Q: The target is a phage head-tail connector protein from Eggerthellaceae, possibly one domain of it: MELLDECRIAVRVASRSLDPELEMLIADAKRDMERVGVRPELLGDDAMDAMAKSAVVCFVKSHFGLDASPDERAFFEQSYRSHVAALLNSDANSASGGGAA

The starting nanobody, numbered sequentially along its chain, is: QVQLVETGGGLVQAGGSLRLSCAASGRTIRGYNLAWFRQAPGTEREFVALISPFGSTLYADSVKGRFVISRDNDKNMAYLQMNSLKSEDTAIYYCGAAEFRIAYYSGSYYRVYYWGQGTQVTVSS

Predicted starting complex, target first:
Amino acid sequence: MELLDECRIAVRVASRSLDPELEMLIADAKRDMERVGVRPELLGDDAMDAMAKSAVVCFVKSHFGLDASPDERAFFEQSYRSHVAALLNSDANSASGGGAA
Amino acid sequence: QVQLVETGGGLVQAGGSLRLSCAASGRTIRGYNLAWFRQAPGTEREFVALISPFGSTLYADSVKGRFVISRDNDKNMAYLQMNSLKSEDTAIYYCGAAEFRIAYYSGSYYRVYYWGQGTQVTVSS
Repeated sequence: MELLDECRIAVRVASRSLDPELEMLIADAKRDMERVGVRPELLGDDAMDAMAKSAVVCFVKSHFGLDASPDERAFFEQSYRSHVAALLNSDANSASGGGAA
Repeated sequence: QVQLVETGGGLVQAGGSLRLSCAASGRTIRGYNLAWFRQAPGTEREFVALISPFGSTLYADSVKGRFVISRDNDKNMAYLQMNSLKSEDTAIYYCGAAEFRIAYYSGSYYRVYYWGQGTQVTVSS
């Protein structure tokens, strides 16, 4: 299943009409992860790391939608940060030298 | 908390270019999505472009390839470079700031927490 499809399901959108917004959030999540030191090869469209994919889904859920409650946003934002921290400390990311989160 | 002032509007011939500026004061714009909307007389306000805090951009189909949104967080500014202008681009252009949320699909202005007063762009043939 493609990352965009997973994100669409995760935010409970049946239509593709919001795909531009979802793609923007996916790109933002990847940009943020690269900024703090996640290796680009973990974020590639072809073979994205499973924890990186979960991080993107958390990021999207924390930022998507008009009526997300403050508690829901906080939960997924914290989950995103936890996934990124785990990625930065993972063996898969060890060659990048790590960054601050 | 954030005050926005648009400048750079004016009269321009079709095919020409114009650069709009949006100066923010009161708070840094670093954490906000910044967007441009426009409204011509007798029409509903329409989305033009958005730039996220992380630098990702989104454009309405009608302006894609012709307009470029950008931001300078250090100067607390947003910009809209408008190239290859058409008469259909004539409108009042509004700068808006929102928290890190997407409201594009709804078109709702209540997701844009701060609006400027607007600047007129007129494209003559």

A: Every structure and binding outcome here is a computed prediction, with no measured affinity behind it.

Q: What does Glu99Val do in the binder's CDR3?

A: Glu99 has no reliable contacts, because the starting design cannot be confidently placed on the target. The variant ranks worse. Its placement is equally uncertain, leaving the drop unexplained.

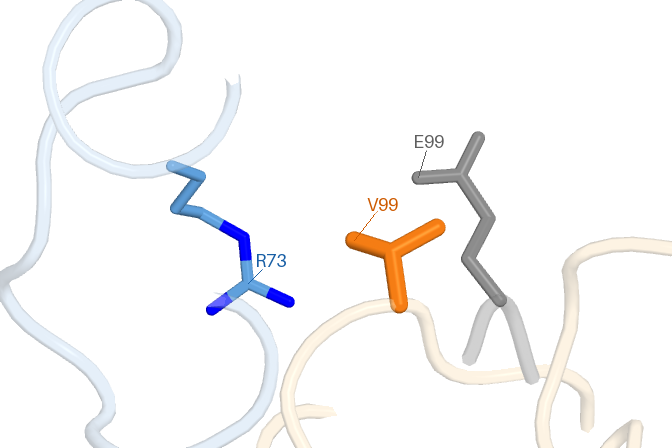
Glu99Val near target Arg73, with the old side chain in gray, the new in orange and the target in blue. Dashes in these pictures mark polar contacts in a single prediction; the text counts only contacts that most of the models share.

Q: What about Leu50Glu + Leu58Trp in CDR2, with Arg101Leu + Tyr110Asp in CDR3?

A: These positions also lack known partners. The combination is inferior to the start by the score, and no dependable interface emerges.

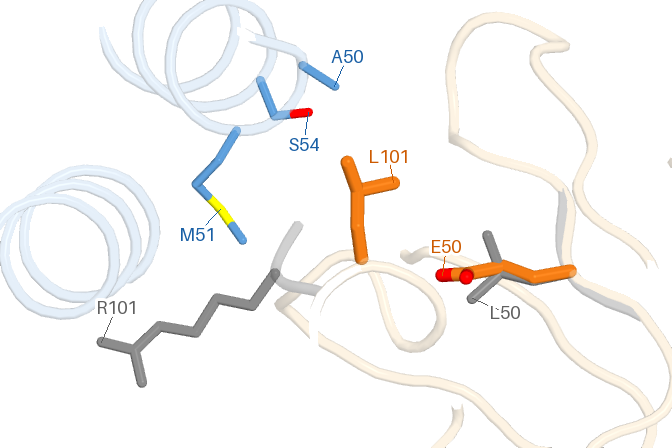
Arg101Leu and Leu50Glu with target Ala50, Met51 and Ser54.

Q: And Ser56Pro + Phe100Trp + Ile102Arg + Arg111Met?

A: Again, the old contacts are unknown. This is expected to be a weaker binder, with no settled pose to show why.

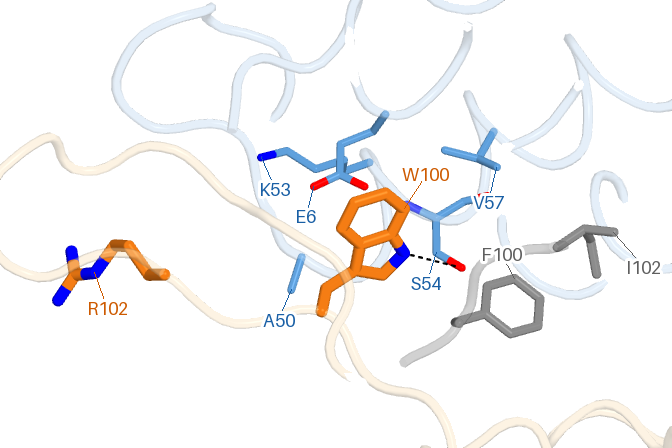
Phe100Trp and Ile102Arg with target Glu6, Lys53 and Val57.

Q: How does Ser56Ile + Glu99Asp + Tyr105Arg + Ser106Arg fare?

A: The original residues have no trustworthy contacts. The swaps are predicted to diminish binding, and the docking stays unresolved.

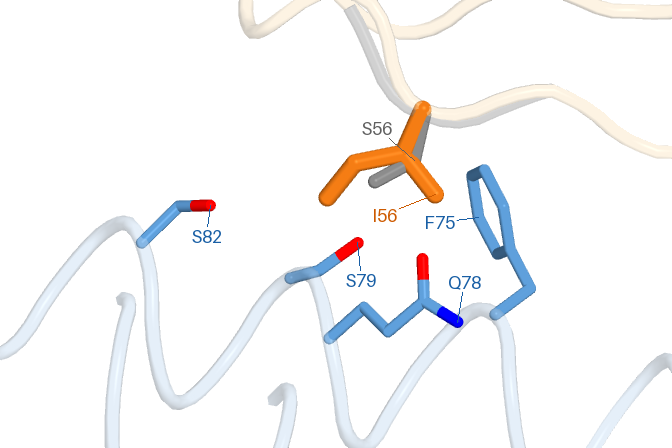
Ser56Ile with target Phe75, Gln78, Ser79 and Ser82.

Q: What happens with Ser106Thr alone?

A: Ser106, in CDR3, has no established partner. The variant ranks better and becomes the reference, the design that subsequent swaps build on. A pose now emerges, although Thr106 makes no consistent contact with the target. Its branched side chain may steady the loop, but the contacts don't establish that.

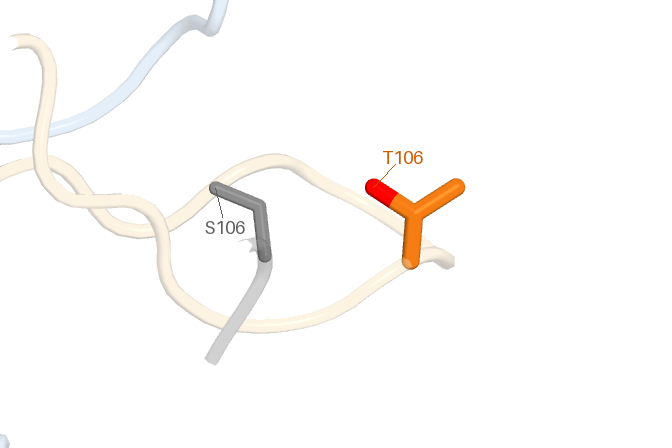
Ser106Thr, with no target residue close enough to draw.

Q: What does Arg101Ile change?

A: Arg101 lies near target Arg73, pairing two positive charges. The variant ranks about level, so the reference stays. The pose shifts, with Ile101 resting against target Glu21 and Met24 and forming backbone hydrogen bonds with His63 and Gly65. Binder Phe100 leaves Glu21 and Met24 for Arg73, Ala103 gains Leu18, and Ile102 loses Leu22. These gains and losses may cancel.

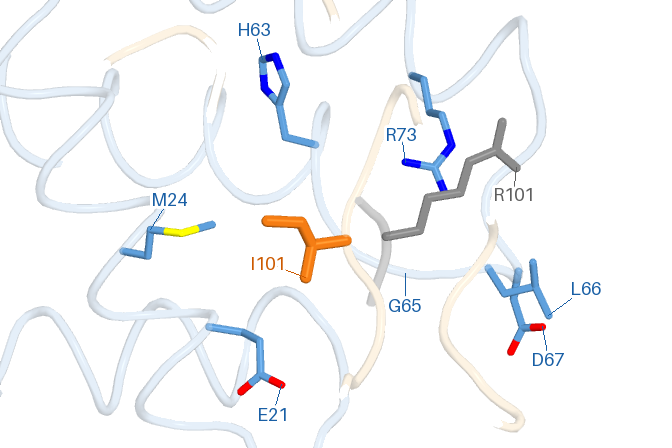
Arg101Ile with target Glu21, Met24, His63, Gly65 and Arg73.

Q: And Phe54Trp + Ser56Phe + Leu58Pro + Ile102Thr?

A: Phe54 lies against target Asp28, Asp32 and Phe59, with a backbone hydrogen bond to Arg31. Ser56 touches Met24 and hydrogen-bonds to Asp28, while Leu58 covers Pro20 and Glu21. Ile102 contacts Glu21, Leu22 and Phe64, and its backbone pairs with that of Gly65.

The variant is far inferior by the score and loses its defined pose. Crowding in CDR2 or reduced nonpolar contact at 102 could contribute.

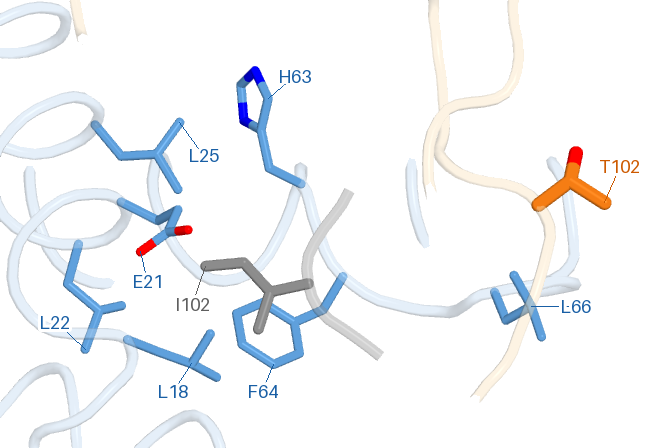
Ile102Thr with target Glu21, Leu22 and Phe64.

Q: What about Ile102Gln by itself?

A: This replaces that same isoleucine beside target Leu22 and Phe64. It is predicted to diminish binding, and the placement becomes unreliable. A polar amide probably suits this greasy patch less well than a branched hydrocarbon.

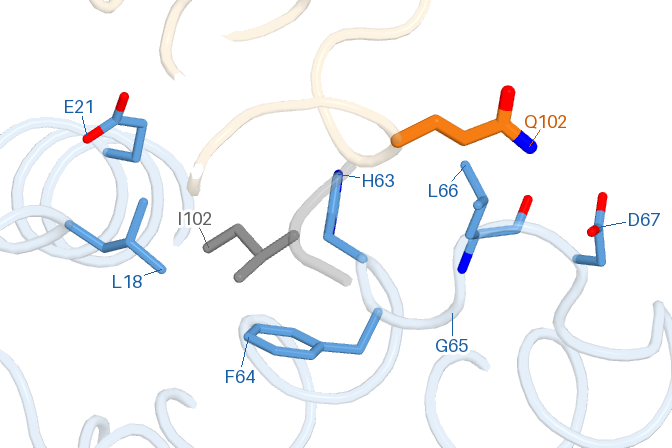
Ile102Gln with target Leu18, Glu21, Phe64 and Gly65.

Q: How does Ser56Glu + Tyr104Ile + Tyr110Phe do?

A: Ser56 bonds to target Asp28, Tyr104 leans on Val11, Arg12 and Phe64, and Tyr110 grazes Glu21. The variant ranks worse, with no clear docking. Glutamate might be repelled by Asp28, though that swap isn't isolated.

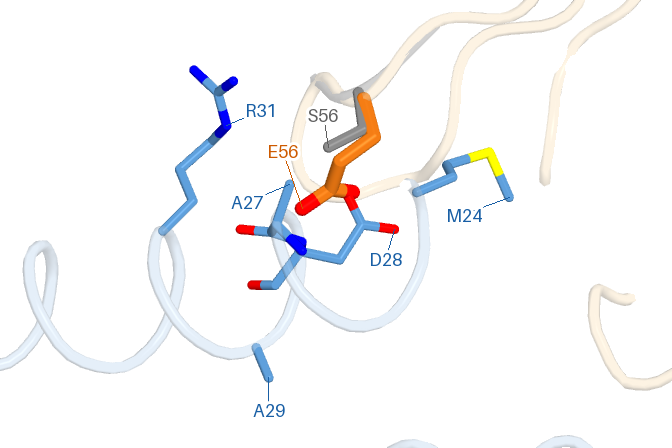
Ser56Glu with target Met24, Asp28 and Arg31.

Q: And Ser56Asp + Ser108His + Tyr109Glu?

A: Besides Ser56's bond to target Asp28, Ser108 touches Glu21 and Tyr109 meets Leu66. This is expected to be a much weaker binder, and it cannot be placed reliably. An acid beside Asp28 is again a suspect, as is putting a charge where a ring met leucine.

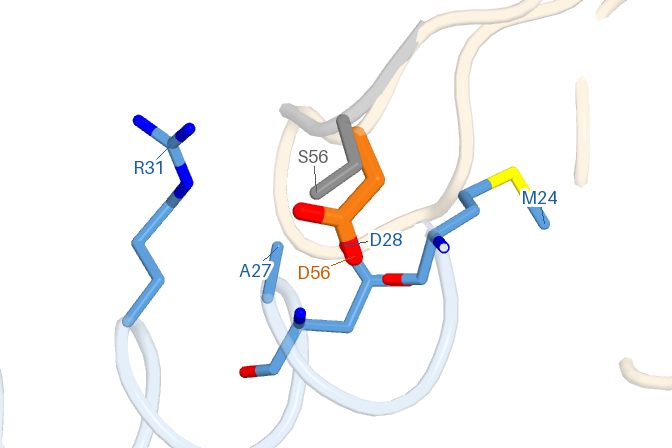
Ser56Asp with target Met24, Asp28 and Arg31.

Q: What comes of Phe100Tyr + Tyr104Ile + Ser108Gly?

A: Phe100 rests on target Glu21 and Met24, Tyr104 on Val11, Arg12 and Phe64, and Ser108 on Glu21. Together the swaps are predicted to boost binding, making this the reference.

Tyr100 sits against target Leu25, Asp28, Phe59 and His63 and hydrogen-bonds to Asp28. Ile104 and Gly108 have no lasting contacts, while binder Phe54 gains packing on Arg31 and Ile102 loses Leu22. The tyrosine hydroxyl plausibly helps, but credit belongs to the set.

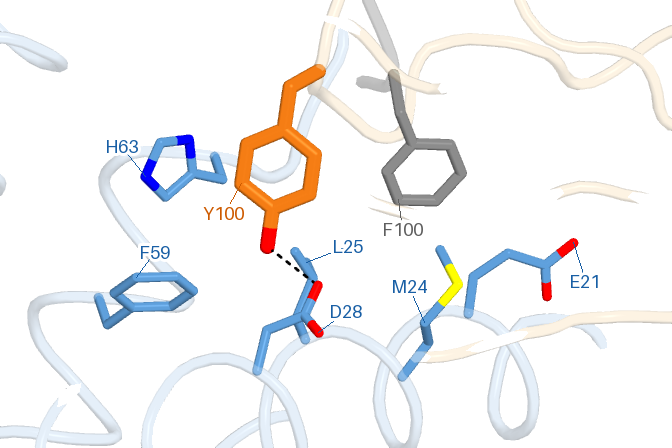
Phe100Tyr with target Leu25, Asp28, Phe59 and His63.

Q: What about Phe54Leu + Tyr100Gln + Ile102Val + Tyr105Ile?

A: Phe54 and Tyr100 both meet target Asp28 and Phe59. Ile102 contacts Glu21, Leu25 and Phe64, with backbone bonds to His63 and Gly65, and Tyr105 has no regular partner. The variant ranks far worse, and its pose is uncertain. Shrinking several interface side chains at once may leave too little packing.

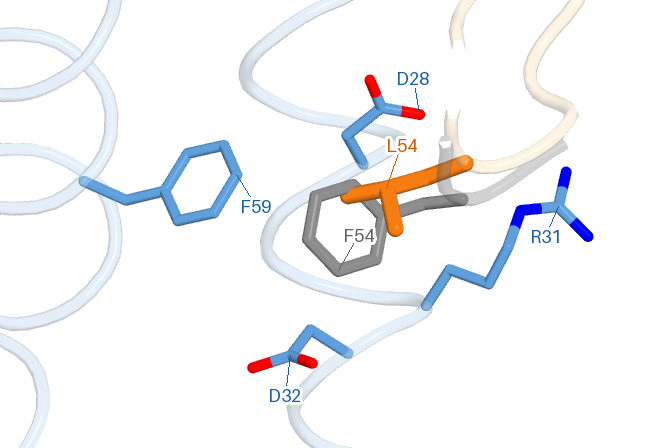
Phe54Leu with target Asp28, Arg31, Asp32 and Phe59.

Q: And Tyr100Phe + Ala103Arg + Ile104Trp + Tyr105Phe?

A: Tyr100 bonds to target Asp28, Ala103 just brushes Leu66, and Ile104 and Tyr105 make no stable contact. A large drop in binding is predicted, with no dependable pose. The missing hydroxyl or added bulk could matter, though Phe100 was tolerated in an earlier reference.

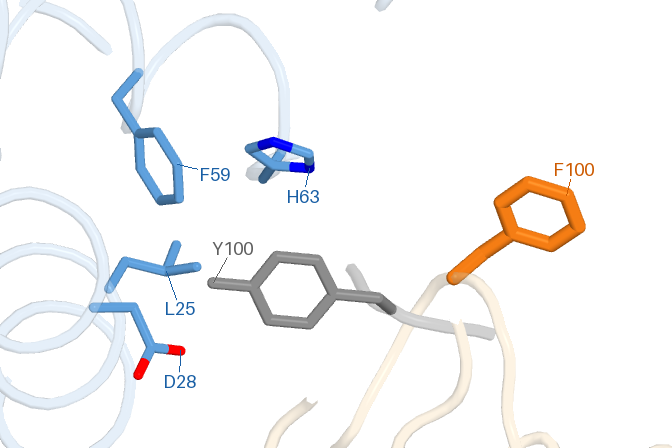
Tyr100Phe with target Leu25, Asp28, Phe59 and His63.

Q: How does Ser52Gly + Tyr100Lys + Arg101Ile + Thr106Gln fare?

A: Ser52 and Tyr100 hydrogen-bond to target Asp28. Arg101 presses against His63 and the like-charged Arg73, while Thr106 has no steady partner. The variant is far superior by the score and becomes the reference.

The pose shifts. Lys100 lies along target Ser62 through Gly65 and Arg73. Ile101 contacts Glu21 and Leu25, pairing its backbone with His63 and Gly65, and Gln106 bonds to the backbone of Ser17. Gly52 only skims Met24 and Asp28, but the backbones of binder Phe54 and Gly55 now bond to Asp28. Binder Pro53 gains Phe59, while Phe54 loses its packing on Arg31.

Both loops may simply seat better. Arg101Ile alone changed little earlier, so the gain seems to depend on other swaps.

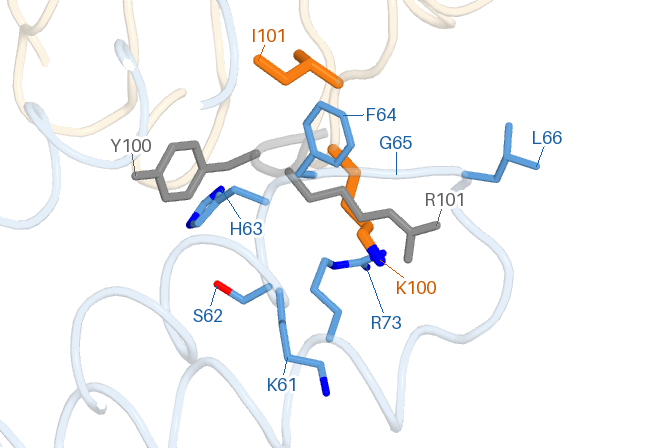
Tyr100Lys and Arg101Ile with target Ser62, His63, Phe64, Gly65 and Arg73.

Q: What does Pro53Arg + Phe54Tyr + Lys100Gly + Ile101Thr do?

A: Pro53 and Phe54 share target Phe59, Lys100 follows Ser62 through Gly65, and Ile101 covers Glu21 and Leu25. This is expected to be a much weaker binder.

Tyr54 preserves the old contacts. Arg53 bonds to target Asp28 and His63 and forms a salt bridge with Glu77, though it nears positive Arg81. Gly100 scarcely reaches His63 and Arg73, and Thr101 loses Glu21 and the Gly65 bond. Binder Glu99 gives up its His63 bond and Arg73 packing, and Ile102 leaves Phe64. The loosened CDR3 probably outweighs the new salt bridge.

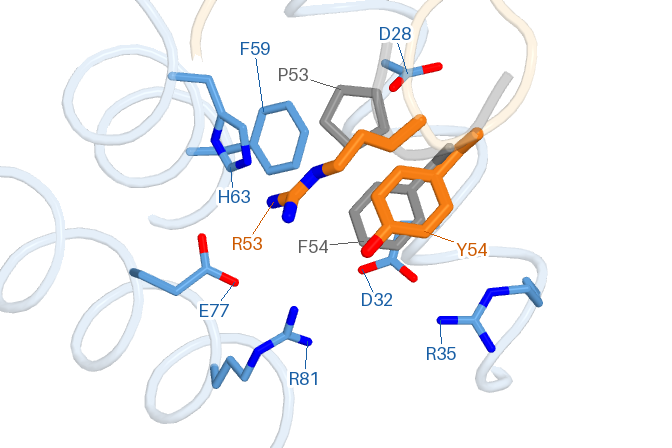
Phe54Tyr and Pro53Arg with target Asp28, Phe59, His63, Glu77 and Arg81.

Q: And Ser56Pro + Lys100Glu + Arg111Gly?

A: Ser56 hydrogen-bonds to target Asp28 and touches Met24 and Ala27. Lys100 lines the stretch around His63, and Arg111 rests on Leu66. The variant ranks far worse. It docks differently, with Pro56 on target Phe75 and Gln78, Glu100 near the like-charged Glu6, and Gly111 without a steady contact. Proline lacks both a hydroxyl and a backbone NH, which may undo the hold on Asp28.

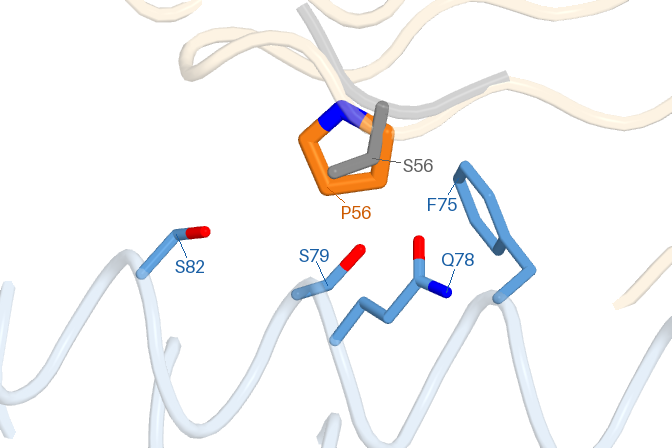
Ser56Pro with target Phe75, Gln78, Ser79 and Ser82.

Q: What about Leu50Asp + Gly55Trp + Ser56Ala + Arg111Phe?

A: Leu50 touches target Met24, Gly55 and Ser56 bond to Asp28, and Arg111 meets Leu66. The swaps are predicted to diminish binding greatly, and no reliable pose remains. Charge beside Met24, bulk at 55 and the lost hydroxyl are all possible causes.

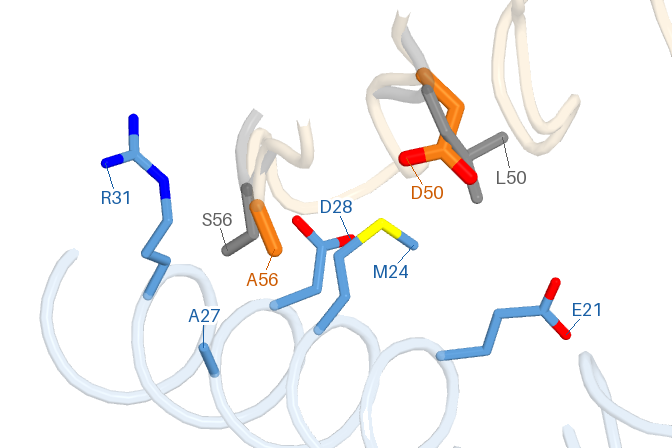
Ser56Ala and Leu50Asp with target Glu21, Met24, Ala27 and Asp28.

Q: Which design is best overall?

A: The one carrying Ser52Gly + Phe100Lys + Arg101Ile + Tyr104Ile + Ser106Gln + Ser108Gly ranks far better than the start and has a confidently predicted interface. Its sequence is: QVQLVETGGGLVQAGGSLRLSCAASGRTIRGYNLAWFRQAPGTEREFVALIGPFGSTLYADSVKGRFVISRDNDKNMAYLQMNSLKSEDTAIYYCGAAEKIIAIYQGGYYRVYYWGQGTQVTVSS

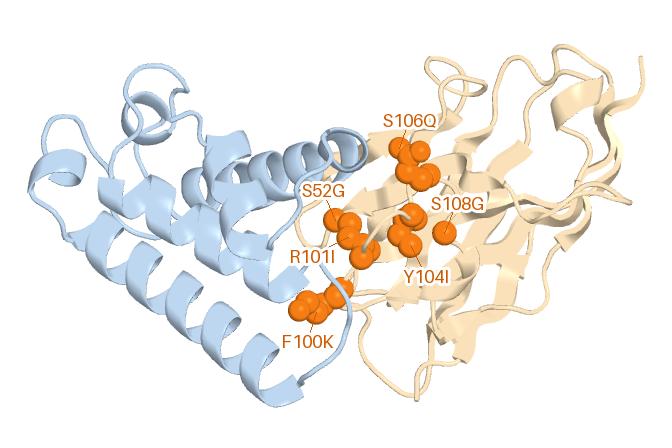
The final complex, with the target pale blue, the binder pale orange and the changed side chains as orange spheres.

Q: What does this target want from a binder?

A: The predictions favor a CDR2 that holds target Asp28 through the backbones of Phe54, Gly55 and Ser56, with a small hydroxyl-bearing side chain at 56. Binder Pro53 and an aromatic ring at 54 cover Phe59, while nonpolar Leu50 and Leu58 cover Met24.

In CDR3, they favor a long side chain such as Lys100 along target Ser62 through Gly65, and branched hydrophobic residues at 101 and 102 against Leu25, Leu18 and Phe64. Binder Glu99 forms a salt bridge with Arg73, and the backbone from 103 to 105 bonds to Glu21.

They disfavor polar replacements for Ile102, most directly glutamine. Acids, proline or bulk at 56, and trimming 100 and 101 together, also look unfavorable, though that evidence comes only from combined swaps.